The target was a polymerase nucleotidyl transferase domain-containing protein from Actinomycetes, possibly a single domain of the full protein. The site joined a helix bearing alanines and acidic residues to a neighbouring strand, nearby loops and the N-terminal region. The binder was a 125-residue nanobody, numbered sequentially along its chain rather than by an antibody scheme.

Target sequence: MTTAAFPTSLHRTVLEVVLTELRADPDVRGVLLSGSLARGTGRPDSDLDVLVVTALDPVRRAPWRSRRRPLPVDLVPRTAEQWRSCFAPHRVGDESWGYAFLDGVPLHDPDGAVAELIADAAAIHAGYRTPAPVKAHYAELWTHVVPKMQAVRQRGDPVETGWAAAVMTNELLRTLWAANDLPNPSLDLGTCQRHLDDLKAPAGATDLMRAVLRAAPRDALRLQLELVADVLPLLAARDAAPPPPGAKGGAYR

Starting binder: EVQLVESGGGVVQPGGSLRLSCAASGFTRPSPVMYWYRQAAGIERELIAYIKRDGTTFYVDSVKGRFTISRDNSENTMYLQMNSLRAEDTGLYYCARYPGVFGGLFLPRGRYKHWGQGTLVTVSS

The two are predicted to dock like this:
Amino acid sequence: MTTAAFPTSLHRTVLEVVLTELRADPDVRGVLLSGSLARGTGRPDSDLDVLVVTALDPVRRAPWRSRRRPLPVDLVPRTAEQWRSCFAPHRVGDESWGYAFLDGVPLHDPDGAVAELIADAAAIHAGYRTPAPVKAHYAELWTHVVPKMQAVRQRGDPVETGWAAAVMTNELLRTLWAANDLPNPSLDLGTCQRHLDDLKAPAGATDLMRAVLRAAPRDALRLQLELVADVLPLLAARDAAPPPPGAKGGAYR
Amino acid sequence: EVQLVESGGGVVQPGGSLRLSCAASGFTRPSPVMYWYRQAAGIERELIAYIKRDGTTFYVDSVKGRFTISRDNSENTMYLQMNSLRAEDTGLYYCARYPGVFGGLFLPRGRYKHWGQGTLVTVSS
């Protein structure tokens, strides 16, 4: 086992201090390292992302007082039930915290609560089906967005194209996960990239999306429009009523 | 020294049955969760079932109703009863257990479960 798990010695030192504090708290049932450090892709400027499983609802206790630290530490406390409720998104824009548990590194787990949550995340994700209203939302979105992006592509203005490619990337990733009956992993791009191979449809989606992520904006926009055309049939709601508008108050972005 | 040893694999005809065992040694307490994975040639290992310390189980859809996982906490042993076997069940079957805490001064590189060496199941007519 190598000793080079951390981007810097400071990350290691700060995490050791944080973990010592958390292990001393009787309300703490478990601690999980998440984010880029847990994936092994941490950089010297990475945050420490730490998930905490608590016995009591965090609303009912004083928050852990933020100490002045030489690098950012993000502590996210929830009870086991609260964490579990975050593994199956049911509304447009919701994201699954289950990916953080599946990719995470358990640091403290005396009663197995973290191990059980990791198993629960795996089970919930394996059985997940994207709700029909969420699929219908993305189907409706693209009926309005595609013509606009085709016009952007035809005009060929570099500024418009750069903006369009960025917007398209986020919406297309969410659409692909929804079409595949998978929970959205948009906690960060690193999590999305790690889980791209989970996309089974349309054929070649994973390779095409990797190409989009590497392409200059003009090529990315072309590839994105091709991929949208292939994914749209997978989103069709059969006899379901139209979905309610998303958090933005309408069927259009 | 921590070890997981799978056994019970073999060659069987479609529709047949096999019972796999996973014996764990070097542990003083039952693992919170124990897992079965399988790996077909050229494919990544896939989770197929798990069982929690309290007996709660999970199965992927492709094996649900045909496979039954069980564990004996007092002997640190897990079993997989596989019935109605199909050609697509052919592969190397691994058990895994949650190893507890990767704590202290070092983070493990992306691995936090202990794995056995696998037992081969071949379903052929």

All structures and binding outcomes here were predicted, not measured.

## Mutant 1: Tyr50→Trp and Gly110→Glu

As a result of Tyr50→Trp and Gly110→Glu, predicted affinity increased, making this mutant the running best. In CDR2, tryptophan kept tyrosine's hydrogen bond to the backbone of target Ala119 and its packing against Ala119 and Ala123. In CDR3, Glu110 grazed target Met1 and Thr2, where glycine had made no lasting contact. The broader ring may have covered the alanines better, but the pose shifted and neither swap was tested alone.

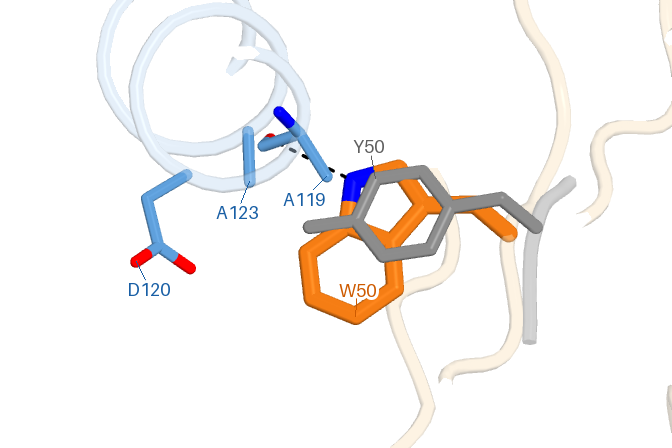
Tyr50→Trp, with the old side chain in gray, the new one in orange, and target Ala119, Asp120 and Ala123 in blue. These views use one predicted model apiece and draw its polar contacts as dashes; the text counts only contacts that most of the models share.

## Mutant 2: Arg109→Tyr

Carrying Arg109→Tyr, the binder was predicted to be comparable to the running best, which stayed in place. This CDR3 arginine had no consistent partner, and tyrosine only brushed target Arg194 in a shifted pose. Apparently little was lost or gained.

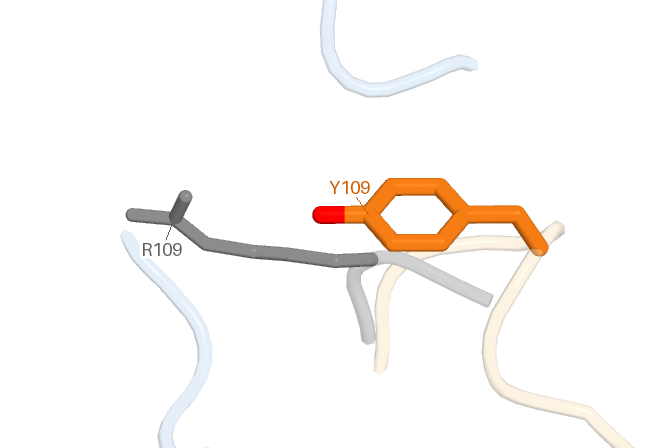
Arg109→Tyr, with the old binder overlaid on the new pose and no target residue near enough to draw.

## Mutant 3: Tyr35→Met

As for Tyr35→Met, the modelled binder ended up binding worse, and the swap was dropped. The CDR1 tyrosine had rested against target Ala119, whereas methionine found no stable contact. The pose moved, and binder Pro108 lost its packing on target Val105. A rigid ring probably supported this part of the interface better than a flexible chain.

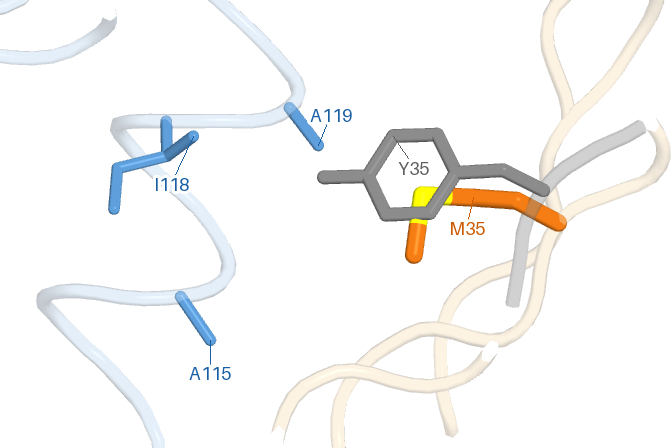
Tyr35→Met beside target Ala115, Ile118 and Ala119.

## Mutant 4: Gly100→Val

For Gly100→Val, computed binding to the target was steady, so the running best was retained. Neither residue at this CDR3 position engaged the target consistently. Although the pose changed, the loop seemed to accommodate a branched side chain without profiting from it.

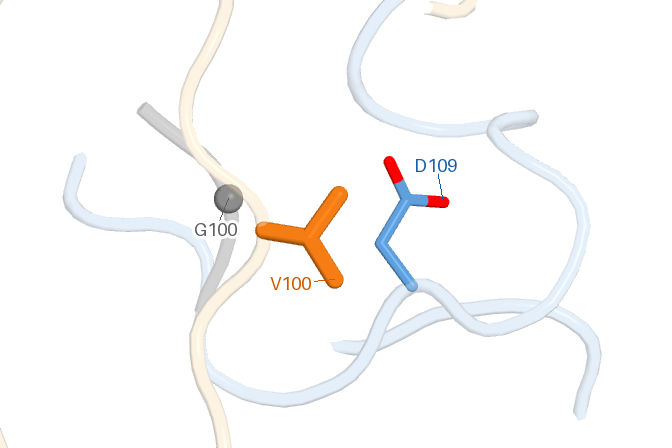
Gly100→Val near target Asp109.

## Mutant 5: Val33→Gln

The Val33→Gln mutant was predicted to be a far weaker binder than the running best and was set aside. In CDR1, valine had packed against Ala115, Glu116 and Ala119 on the target helix. The mutant could not be placed reliably, leaving its contacts unknown. A longer, polar side chain plausibly fitted poorly against the alanine methyl groups.

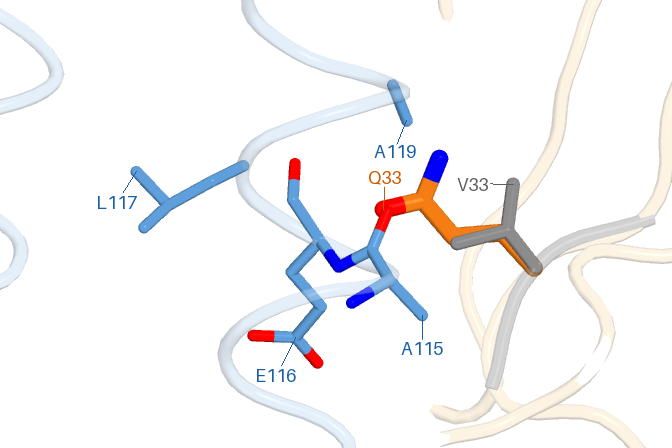
Val33→Gln overlaid on the earlier pose, with target Ala115, Glu116, Leu117 and Ala119.

## Mutant 6: Tyr112→Trp

When Tyr112→Trp was applied, predicted binding stayed about flat, and the swap was not kept. This CDR3 tyrosine had no persistent contact in the running best, while tryptophan just reached target Ile118. The pose shifted and binder Pro108 came away from target Val105, so a small gain may have been offset.

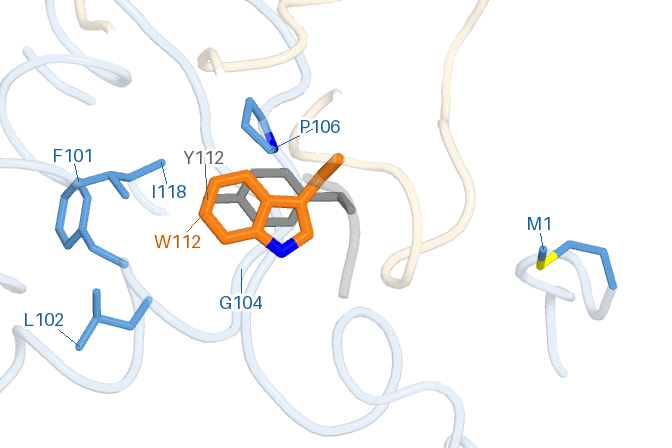
Tyr112→Trp among target residues including Leu102, Pro106 and Ile118.

## Mutant 7: Val33→Ile and Tyr98→Met

As a result of Val33→Ile and Tyr98→Met, expected affinity decreased sharply, and both were discarded. Val33 had sat against the target helix, while Tyr98 in CDR3 had bridged target Pro106, Ala115 and Ile118. No dependable pose emerged. Crowding by isoleucine or loss of the aromatic bridge could have been responsible, but the pair did not separate those possibilities.

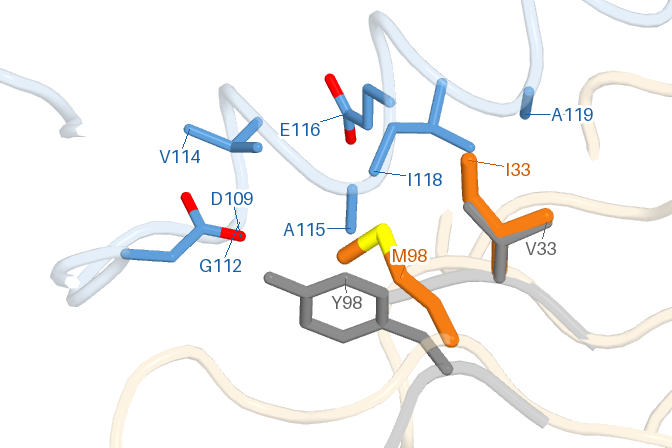
Val33→Ile and Tyr98→Met overlaid on the earlier pose, with target residues including Ala115, Glu116, Ile118 and Ala119.

## Mutant 8: Phe102→Glu

Carrying Phe102→Glu, the nanobody was a stronger predicted binder than the running best and replaced it. The CDR3 phenylalanine had only skimmed target Pro106, and glutamate made no regular contact. The pose moved, costing binder Pro108 its packing on target Val105. These contacts did not explain the gain, though replacing a little-used hydrophobic ring with a water-friendly group may have helped the loop settle.

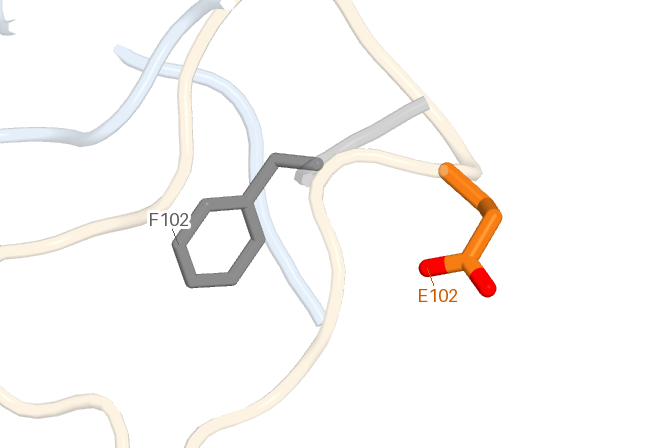
Phe102→Glu, with the old binder overlaid on the new pose and no target residue within drawing range.

## Mutant 9: Lys52→Ile and Phe106→Val

With Lys52→Ile and Phe106→Val, the binder ended up binding far worse in the prediction, leaving the running best unchanged. Lys52 in CDR2 had formed a salt bridge with target Asp120 and packed against Glu116, despite the like charge of target Arg84 nearby. Phe106 in CDR3 had contacted target Phe6, Leu15 and Leu33, with a backbone hydrogen bond to Thr2. The mutant gave no trustworthy pose. Because a charge and a ring disappeared together, this result alone could not assign the loss.

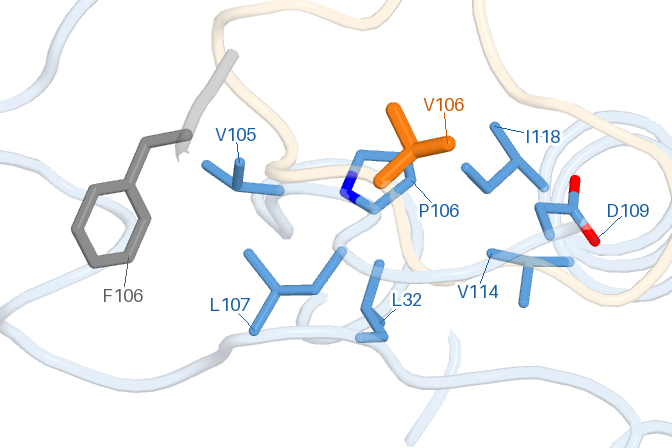
Phe106→Val overlaid on the earlier pose, with target residues including Val105, Pro106 and Leu107.

## Mutant 10: Phe58→Tyr

For Phe58→Tyr, modelled binding was lower, so phenylalanine stayed. This CDR2 ring had covered target Ala123 and Ala126, but tyrosine kept only Ala123. The shifted pose added a hydrogen bond from binder Arg29 to the backbone of target Pro110, and packing of binder Val33 on target Ala115, without making up the difference. The hydroxyl may have been unwelcome on this small nonpolar patch.

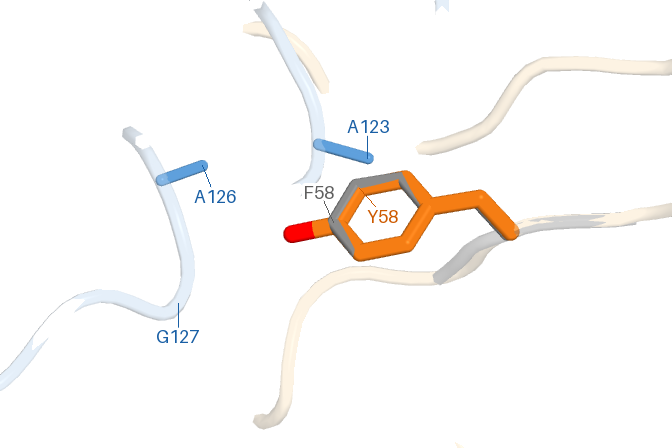
Phe58→Tyr beside target Ala123, Ala126 and Gly127.

## Mutant 11: Arg109→Tyr

The Arg109→Tyr mutant, now built on the design containing Glu102, was much like the running best in predicted binding and was not adopted. Here arginine had hydrogen-bonded to the backbone of target Leu102 and packed against Leu102 and Asp103, while lying near target Arg194. Tyrosine merely grazed target Val105 in an altered pose. Relief of charge repulsion may have balanced the lost contacts.

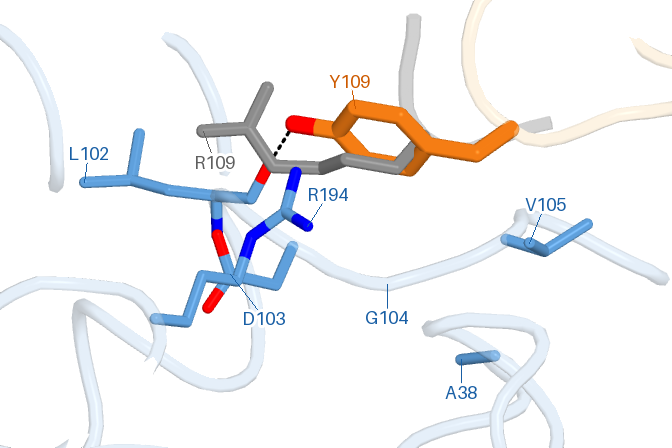
Arg109→Tyr with target residues including Leu102, Asp103, Val105 and Arg194.

## Mutant 12: Val33→Met

When Val33→Met was applied, computed binding went down steeply, and valine was retained. It had packed against target Glu116 and Ala119, whereas the methionine mutant had no reliable placement. Since nonpolar methionine and polar glutamine both fared badly, length or shape seemed a likelier problem than polarity alone.

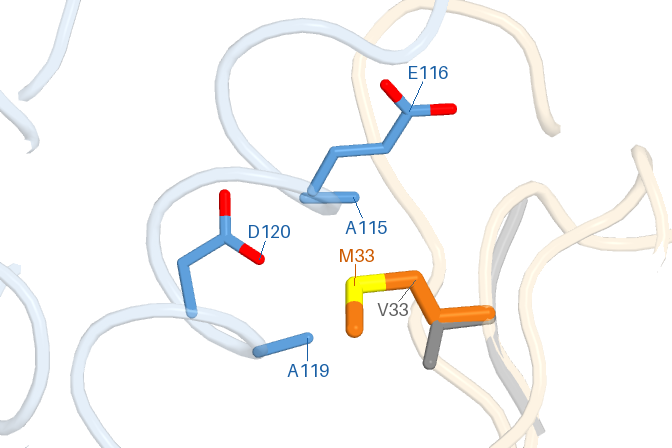
Val33→Met overlaid on the earlier pose, with target Ala115, Glu116, Ala119 and Asp120.

## Mutant 13: Lys52→Arg and Tyr98→Arg

As a result of Lys52→Arg and Tyr98→Arg, predicted affinity decreased greatly, and neither was carried forward. Lys52 had paired with target Asp120, and Tyr98 had lain against target Ala115 and Ile118. The new contacts could not be established. Arginine preserved the charge at position 52 but changed its geometry, while at position 98 it brought charge to a nonpolar surface. Either could have done the damage.

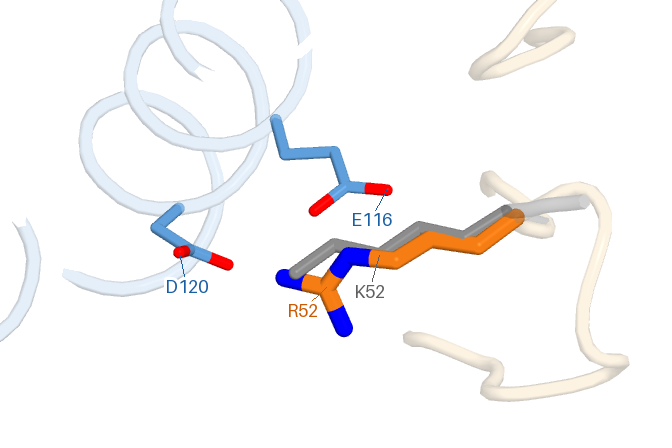
Lys52→Arg overlaid on the earlier pose, with target Glu116 and Asp120.

## Mutant 14: Phe106→Val

Carrying Phe106→Val alone, the binder was predicted to be stronger than the running best and took its place. Valine gave up phenylalanine's contacts and packed against target Thr3 instead. As the pose shifted, binder Val33 gained target Ala115, binder Val101 gained target His108, and binder Leu107 gained target Phe6. The smaller side chain may have let CDR3 seat better. By inference, the loss in mutant 9 came from Lys52→Ile, alone or in combination with this swap.

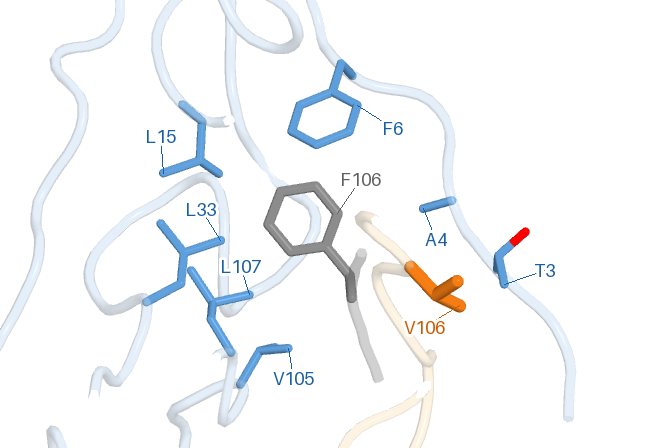
Phe106→Val with target residues including Thr3, Phe6, Leu15 and Leu33.

## Mutant 15: Lys52→Tyr and Tyr112→Trp

As for Lys52→Tyr and Tyr112→Trp, the modelled binder ended up binding far worse, and the pair was rejected. Lys52 had supplied the salt bridge to target Asp120, while Tyr112 had scarcely reached target Ile118. No convincing pose was found. Tyr112→Trp had been neutral in an earlier background, making loss of the lysine the likelier cause.

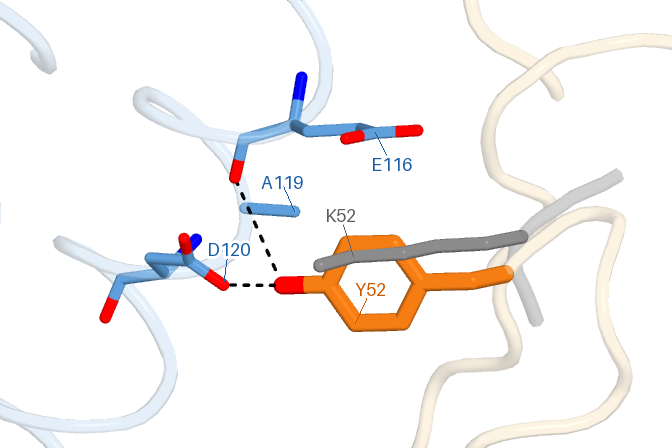
Lys52→Tyr overlaid on the earlier pose, with target Glu116, Ala119 and Asp120.

## What the predictions favored

The overall best was mutant 14, which carried Tyr50→Trp, Phe102→Glu, Phe106→Val and Gly110→Glu. It was predicted to bind far better than the start, with a confidently modelled interface.

Final binder: EVQLVESGGGVVQPGGSLRLSCAASGFTRPSPVMYWYRQAAGIERELIAWIKRDGTTFYVDSVKGRFTISRDNSENTMYLQMNSLRAEDTGLYYCARYPGVEGGLVLPRERYKHWGQGTLVTVSS

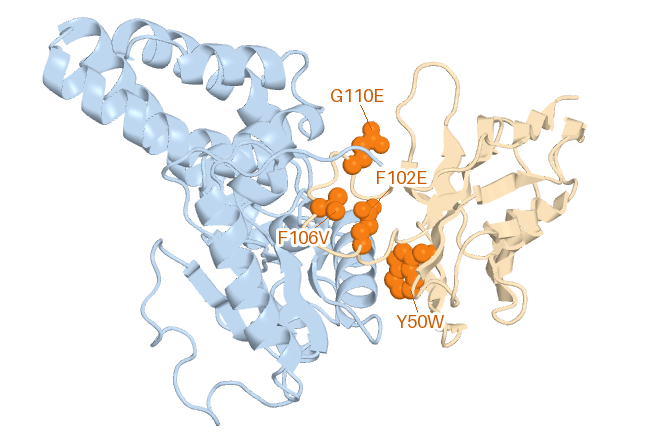
The final complex, with the target in pale blue, the binder in pale orange and the side chains that differ from the start as orange spheres.

The predictions favored close nonpolar packing along the target helix from Ala115 to Ala126. On the binder, that meant a compact valine at 33 and aromatic rings at 35, 50 and 58, with phenylalanine preferred to tyrosine at 58. Tryptophan at 50 shared its credit with Glu110. The best design also kept Lys52 opposite target Asp120 and Tyr98 against target Pro106 and Ala115, although both positions were varied only in double swaps.

CDR3 covered the target's strand and N-terminal region, notably through binder Val101, Leu105 and Leu107, and offered more room for change. Glutamate at 102 and valine at 106 were favored over phenylalanine, while the single swaps at 100, 109 and 112 made little difference. The changes to avoid, on these predictions, were longer side chains at 33, loss of the ring at 35, a hydroxyl on the ring at 58 and, more tentatively, replacement of Lys52 or Tyr98.